# Reshaping a minibinder against an actinomycete polyketide cyclase/dehydrase

The surface this binder covers on its target, a polyketide cyclase/dehydrase from Actinomycetes, spans a short helical stretch, a glycine-rich loop, a neighbouring turn and the C-terminal tail. The 63-residue binder meets it mainly through its first and third helices.

Target sequence: MDVVDGWPAEFDPRTAPVYTRNEIRTSLAAEQLWPALVAAPDWPQWYSGARQVEIRGGGAVLTATSHFTWRTLGVRVRTQVSEFAPARRLAWRGTGPGAAGYHRWILTPTADGGCVVVTEEVQTGPVARLRAGRLRRSLLANHQRWVEGLVEVSGTTSPLR

Starting binder: SKAREFIRFAFELLEIFSARGPDAEQRAEQLRERFREYFRNSPPGYIENFDQFFDYLRERYRR

Structure prediction before any mutation:
Amino acid sequence: MDVVDGWPAEFDPRTAPVYTRNEIRTSLAAEQLWPALVAAPDWPQWYSGARQVEIRGGGAVLTATSHFTWRTLGVRVRTQVSEFAPARRLAWRGTGPGAAGYHRWILTPTADGGCVVVTEEVQTGPVARLRAGRLRRSLLANHQRWVEGLVEVSGTTSPLR
Amino acid sequence: SKAREFIRFAFELLEIFSARGPDAEQRAEQLRERFREYFRNSPPGYIENFDQFFDYLRERYRR
Repeated sequence: MDVVDGWPAEFDPRTAPVYTRNEIRTSLAAEQLWPALVAAPDWPQWYSGARQVEIRGGGAVLTATSHFTWRTLGVRVRTQVSEFAPARRLAWRGTGPGAAGYHRWILTPTADGGCVVVTEEVQTGPVARLRAGRLRRSLLANHQRWVEGLVEVSGTTSPLR
Repeated sequence: SKAREFIRFAFELLEIFSARGPDAEQRAEQLRERFREYFRNSPPGYIENFDQFFDYLRERYRR
């Protein structure tokens, strides 16, 4: 499965029509962020880019084998978790009308006890090609709110000092 | 909601391990028993995710 930089071959950010990367640095540890990140059905409570997140089988949290459906930025997609390493990595692949994507989260501890959060997405397909510029701008704006929201919700509910 | 309750259990587990107390493993196991009881009629993904996070935290905060 691994290709250059660990992307699946069909989702190579160097050749795909859409690639976005967002990041945030926080004093929260990775394990303080992880519970809210994997509780996908709860994302709409703090991130407006997600709605109607439903895990197949009725689960409340993602696992390494989860399939889920949701509306992301207004588009209904079918999604399958592809990478899952507690407090370190979460990635999924998804399909919607005329587009497919691979989305990954990487949580990297920093020396001061905090974390750098990176979220990246590659999209392919005819809709992604035709609307690449507009889609890229929309993803960058919303994914920045997503990483900021994750830090905010995790900081207000975490028991750590 | 069940997602919110999962988050509360997960944060309690984090508090137990990060405090590094002498009874951390025993207290964490007692919390896991309460979690299993609370989610006993829920899809198995809750227990699987909680157990994976449990193992991660135990290793992360090993004394």

All structures and effects here come from computational prediction, not measurement. Every mutation is in the binder, and each variant is built on and compared with the baseline, the best design so far.

## p.Leu57Tyr

On a quick pass, p.Leu57Tyr seems to help predicted binding. In helix 3, leucine rests against target Glu31. Tyrosine keeps that contact and adds a hydrogen bond to the Glu31 backbone, which may explain the gain, although contacts shift elsewhere too. This becomes the baseline.

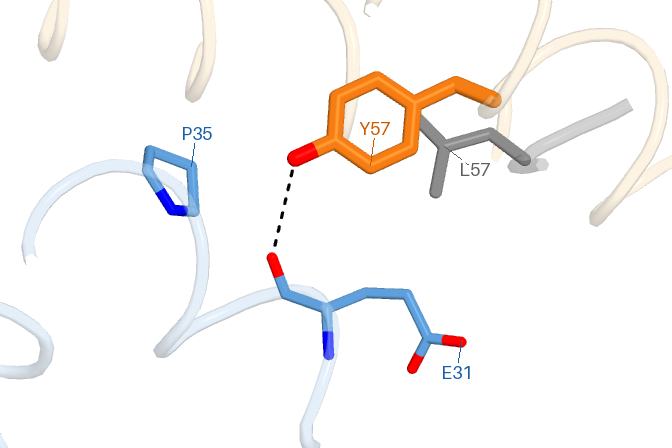
p.Leu57Tyr beside target Glu31 and Pro35, with the old side chain gray, the new one orange and target residues blue. Throughout, dashed lines are the polar contacts of just the one model drawn; some don't hold up in repeat predictions, and the text doesn't count them.

## p.Ser1Tyr and p.Tyr61Lys

The p.Ser1Tyr, p.Tyr61Lys mutant is expected to bind far less avidly than the baseline. The N-terminal serine hydrogen-bonds to target Asp42, while Tyr61 in helix 3 only grazes target Glu31. The variant has no reliable pose, so its contacts cannot be read. Both mutations are dropped.

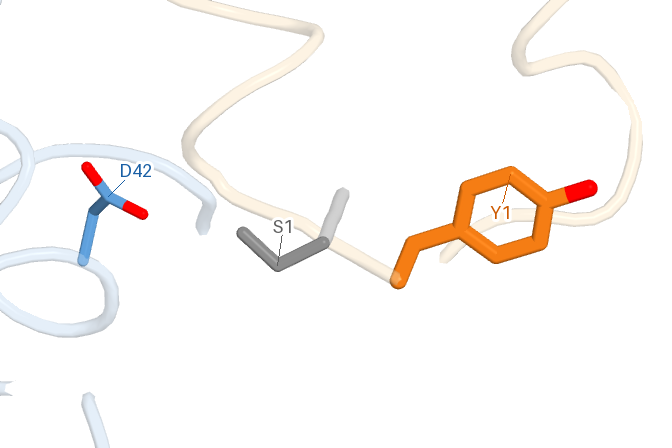
p.Ser1Tyr near target Asp42, overlaid on the earlier pose.

## p.Ala3Asn and p.Tyr56Phe

Predicted affinity after p.Ala3Asn and p.Tyr56Phe stands below that of the baseline. In helix 1, asparagine keeps alanine's contact with target Asp42 but loses Pro41. In helix 3, phenylalanine still lies against target Pro86 and Ala87 but lacks the hydroxyl that bonds to Glu31. Either loss could matter, and neither mutation stays.

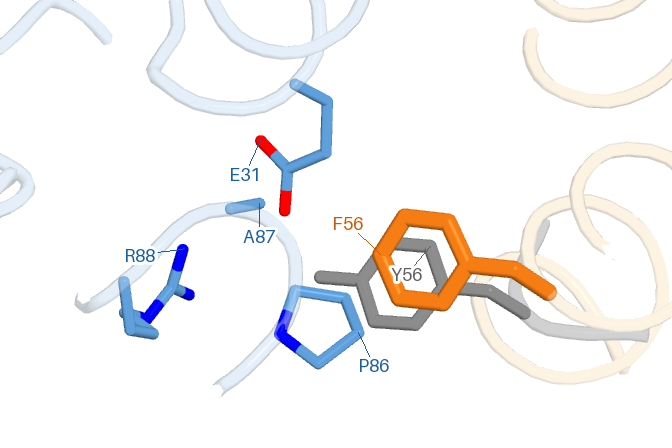
p.Tyr56Phe among target Glu31, Pro86, Ala87 and Arg88.

## p.Tyr56Phe and p.Tyr61Leu

With p.Tyr56Phe and p.Tyr61Leu, the binder's modelled hold on the target is much weaker. Position 56 again loses its hydrogen bond to target Glu31, which Leu61 only brushes, as tyrosine did. The pair is discarded. Both variants that replace Tyr61 fare very poorly, hinting at a role beyond target contact, though neither isolates it.

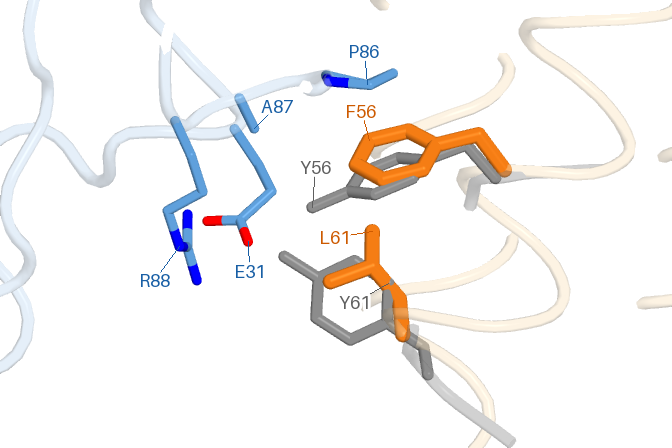
p.Tyr56Phe and p.Tyr61Leu with target Glu31, Pro86, Ala87 and Arg88.

## p.Arg4Gln and p.Asn49Ser

At first look, p.Arg4Gln with p.Asn49Ser seems to hurt predicted binding severely. Arg4 in helix 1 forms a salt bridge with target Asp42, and Asn49 in helix 3 bonds to the backbone of target Ala60 and Val61. Glutamine lacks the charge and serine has less reach, but no dependable pose emerges to test either explanation. The baseline stands.

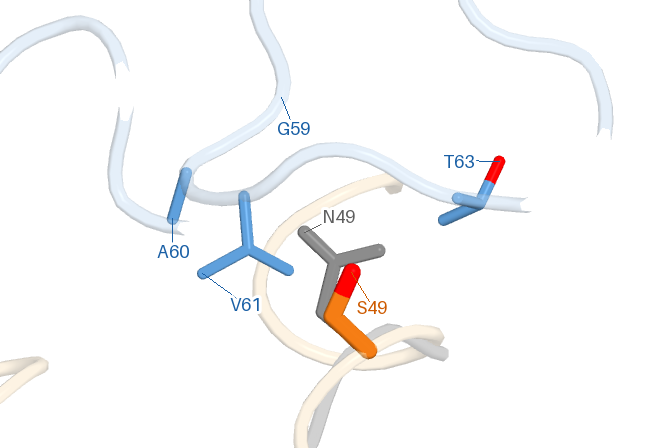
p.Asn49Ser near target Gly59, Ala60, Val61 and Thr63, overlaid on the earlier pose.

## p.Pro43Val

The p.Pro43Val mutant should, by prediction, bind far less avidly. Both side chains touch target Gly58 from the loop before helix 3, so contacts do not explain the drop. Proline's ring may hold that loop in shape. It is retained.

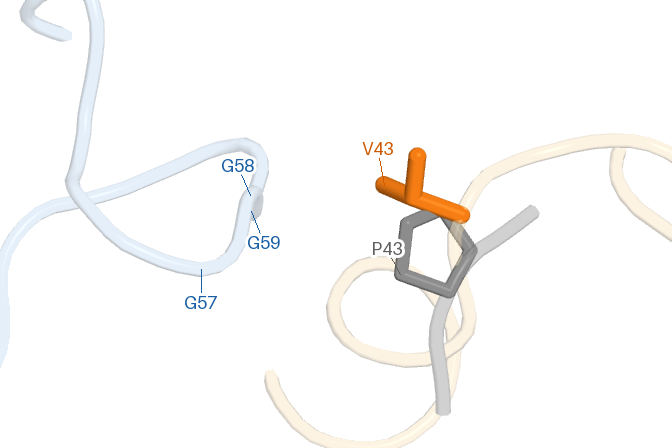
p.Pro43Val beside target Gly57, Gly58 and Gly59.

## p.Phe11His and p.Glu15Arg

Computed affinity after p.Phe11His and p.Glu15Arg, both in helix 1, rises above that of the baseline. Histidine keeps phenylalanine's contacts with target Gln32, Pro35 and Ser154, gives up Thr157 and Pro159, and hydrogen-bonds to the Gln32 backbone. Glu15 skims target Pro159, whereas arginine makes no lasting contact. A smaller, polar ring may suit this partly polar site, but the credit belongs to the pair, and both join the baseline.

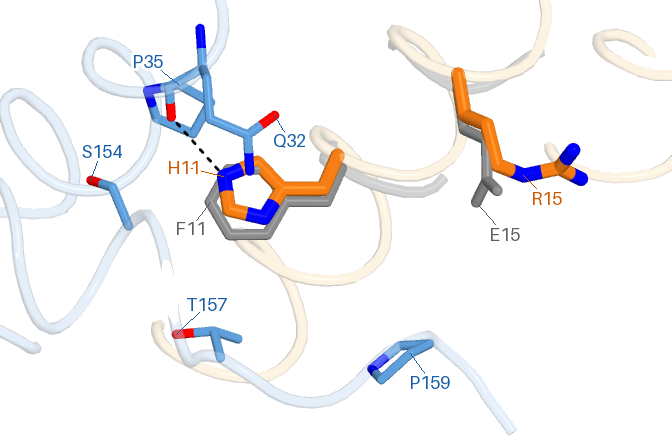
p.Phe11His and p.Glu15Arg with target Gln32, Pro35, Ser154, Thr157 and Pro159.

## p.Pro44Gly

In the p.Pro44Gly variant, the predicted hold is much weaker. Pro44, at the start of helix 3, has no stable target contact, and glycine only grazes target Gly58 and Gly59. The binder's N-terminal residues also lose contacts with target Pro41 and Asp42. Flexible glycine plausibly loosens a junction that proline braces, so proline stays.

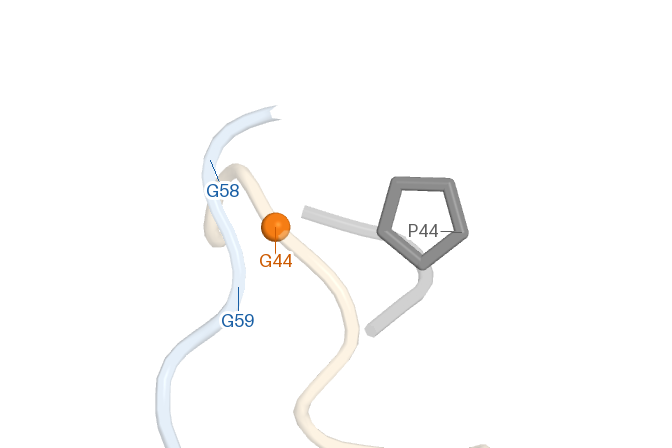
p.Pro44Gly near target Gly58 and Gly59, with the old binder overlaid on the new pose.

## p.Asn49Thr and p.Tyr57Leu

A quick check suggests that p.Asn49Thr with p.Tyr57Leu helps predicted binding. Threonine trades asparagine's bonds to the target's Ala60 and Val61 backbone for one to the Leu62 backbone, and touches Phe84 as well as Val61. Its hydroxyl and methyl may suit this mix of exposed backbone and nonpolar side chains. The restored Leu57 contacts target Glu31 without a hydrogen bond, so that bond is apparently dispensable here. Both mutations carry forward.

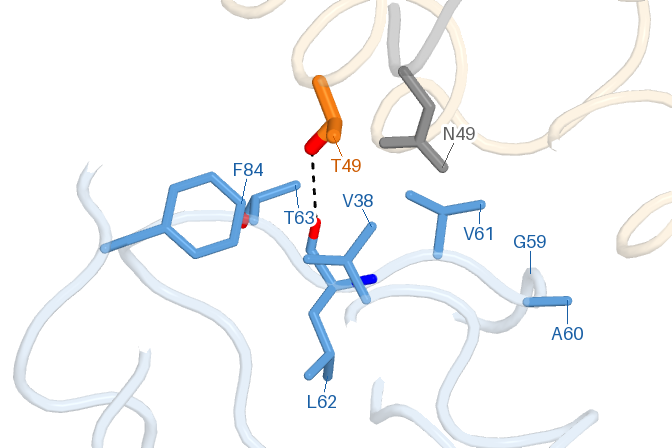
p.Asn49Thr among target Ala60, Val61, Leu62 and Phe84.

## p.Phe6Leu and p.Phe53Tyr

The p.Phe6Leu, p.Phe53Tyr mutant is predicted to bind less avidly. In helix 1, Phe6 spans target Pro35, Val38 and Val61, while leucine reaches only Val61. In helix 3, Phe53 covers target Glu31, Trp34 and Pro35. Tyrosine bonds to the Glu31 backbone and touches Trp34 and Pro86, but leaves Pro35. The new bond probably cannot repay the lost nonpolar contact, and the pair is dropped.

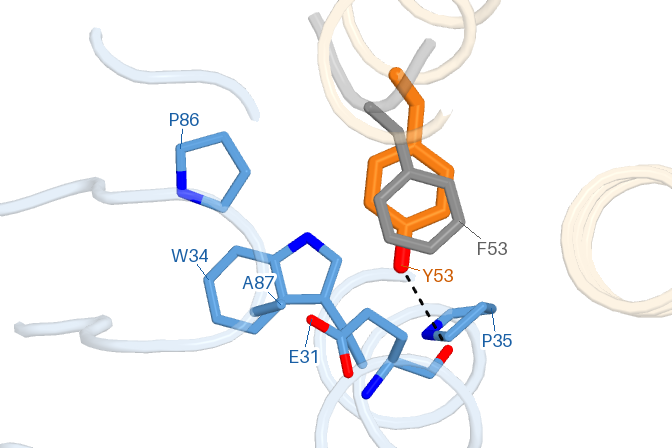
p.Phe53Tyr with target Glu31, Trp34, Pro35 and Pro86.

## p.Phe6Thr and p.Phe53Leu

Modelled affinity after p.Phe6Thr and p.Phe53Leu falls far below that of the baseline. The binder shifts, with Thr6 meeting target Ala60 and Leu53 meeting target Val61 and Phe84. Both leave target Pro35, and the salt bridge from binder Arg4 to target Asp42 breaks. The phenylalanines, which stay, appear to seat the binder on the target helix.

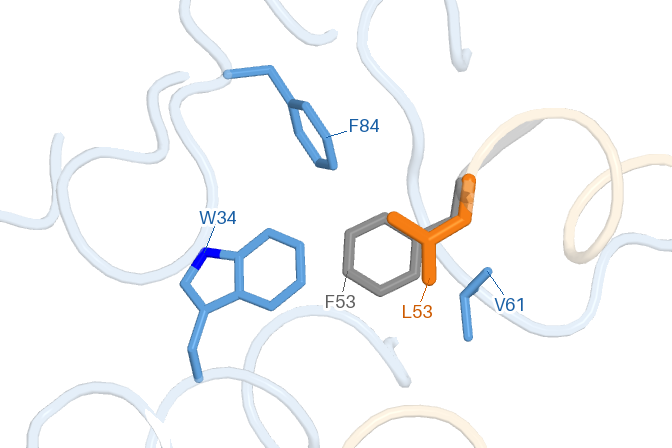
p.Phe53Leu with target Trp34, Val61 and Phe84, with the old binder overlaid on the new pose.

## p.Tyr46Gln

With p.Tyr46Gln, the computed hold is about unchanged. Like tyrosine, this helix 3 glutamine lies along target Gly59, Ala60 and Val61 and bonds to the Ala60 backbone. The ring seems unnecessary, but without a gain the baseline stands.

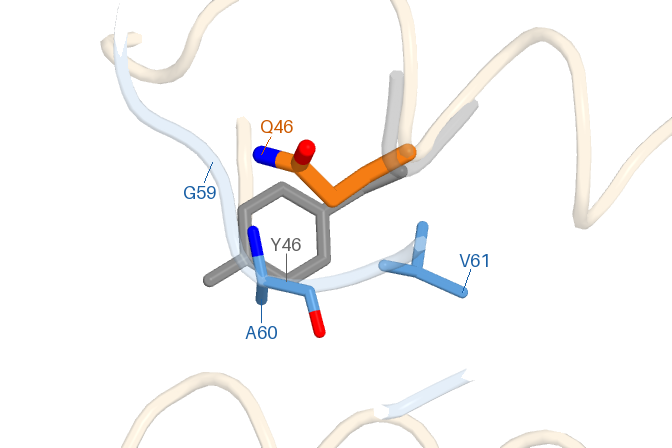
p.Tyr46Gln along target Gly59, Ala60 and Val61.

## p.Arg34Ser and p.Glu48Lys

On a quick pass, p.Arg34Ser with p.Glu48Lys seems about neutral for predicted binding. Serine in helix 2 removes a positive charge near target Arg161. Position 48 in helix 3 touches target Thr63 with either charge. Neither charge looks decisive, and neither mutation is kept.

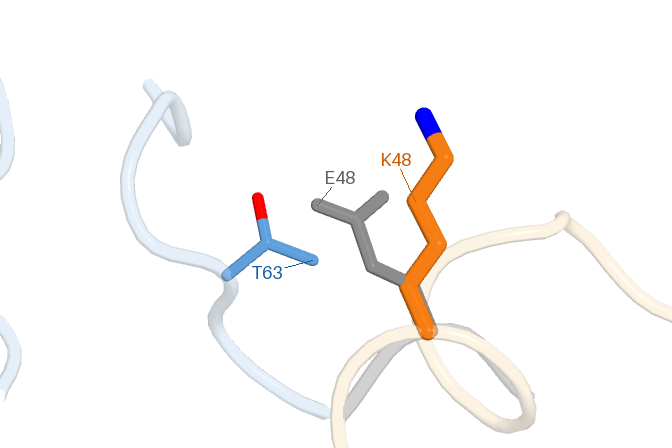
p.Glu48Lys beside target Thr63.

## p.Phe9Val and p.Tyr46Ile

The p.Phe9Val, p.Tyr46Ile mutant is expected to bind about as well as the baseline. Valine in helix 1 loses phenylalanine's contact with target Leu160. Isoleucine touches only target Val61 and drops the Ala60 hydrogen bond. The lost contacts appear peripheral, and the baseline remains.

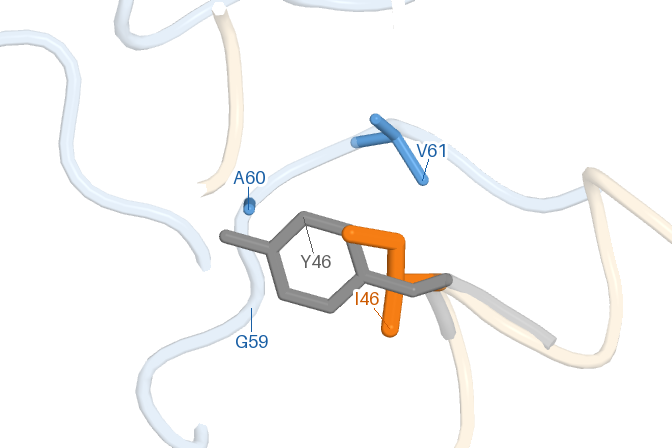
p.Tyr46Ile near target Gly59, Ala60 and Val61.

## p.Gln52Arg and p.Tyr56Trp

Predicted affinity after p.Gln52Arg and p.Tyr56Trp stands roughly level with the baseline. In helix 3, Gln52 skims target Phe84 and Pro86, whereas arginine settles against both and bonds to the Phe84 backbone. Tryptophan swaps tyrosine's bonds to target Glu31 and Arg88 for one to the Pro86 backbone. Gains and losses may cancel, and neither mutation is adopted.

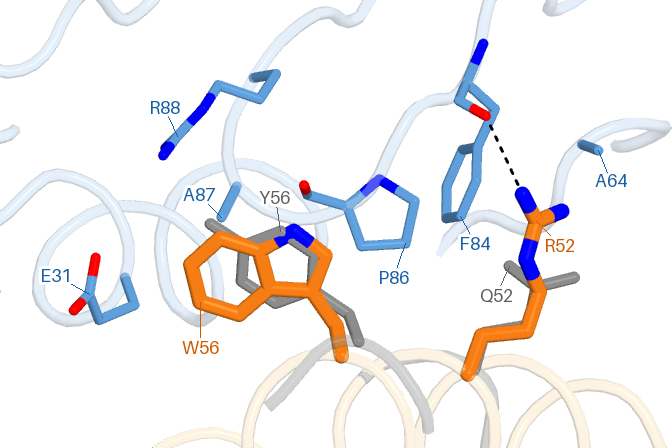
p.Tyr56Trp and p.Gln52Arg with target Glu31, Phe84, Pro86, Ala87 and Arg88.

## p.Arg8Ala and p.Tyr46Glu

In the p.Arg8Ala, p.Tyr46Glu variant, the modelled hold is essentially unchanged. Alanine in helix 1 still touches target Leu160 but loses arginine's bond to the Ser158 backbone. Glutamate preserves tyrosine's contacts with target Gly59, Ala60 and Val61. Both sites seem tolerant, and the baseline is kept.

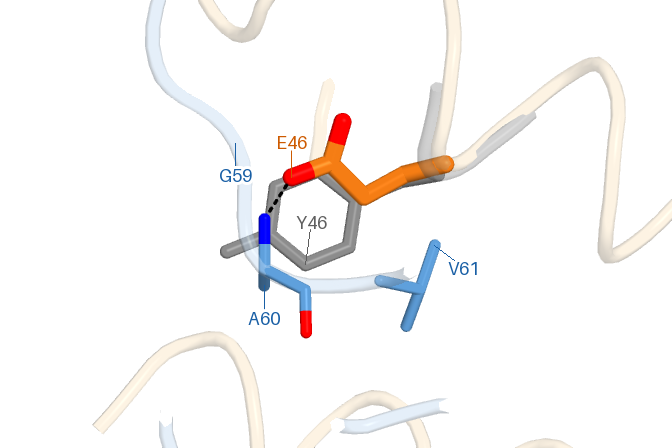
p.Tyr46Glu along target Gly59, Ala60 and Val61.

## The final design

The best design carries p.Phe11His, p.Glu15Arg and p.Asn49Thr, with position 57 back to leucine. It is predicted to bind far better than the starting binder, with a confidently modelled interface.

Final binder: SKAREFIRFAHELLRIFSARGPDAEQRAEQLRERFREYFRNSPPGYIETFDQFFDYLRERYRR

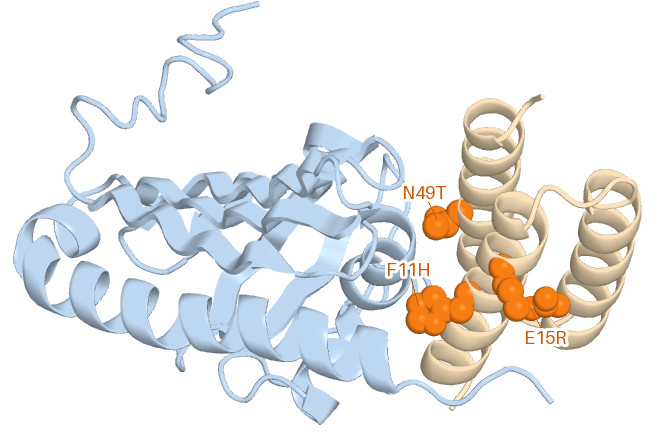
The final complex, with the target pale blue, the binder pale orange and side chains that differ from the start as orange spheres.

## What this target wants

The predictions favor phenylalanines at binder positions 6 and 53, covering the nonpolar patch around target Pro35. Around them they favor side chains that both make close contact and hydrogen-bond: His11 at target Gln32, Thr49 at target Val61 and Leu62, and a hydrogen-bonding aromatic at 56 beside target Glu31 and Pro86. The best design also pairs binder Arg4 with target Asp42 and binder Arg60 with target Glu31. These preferences rest on paired mutations or on modelled contacts alone.

Binder position 46 accepts varied side chains, and positions 8, 9, 34, 48 and 52 tolerate the changes tried. The clearest thing to avoid is replacing Pro43 or Pro44, since each mutation alone sharply lowers predicted binding. The predictions also discourage shrinking the central phenylalanines and, less certainly, placing phenylalanine at 56 or removing Tyr61.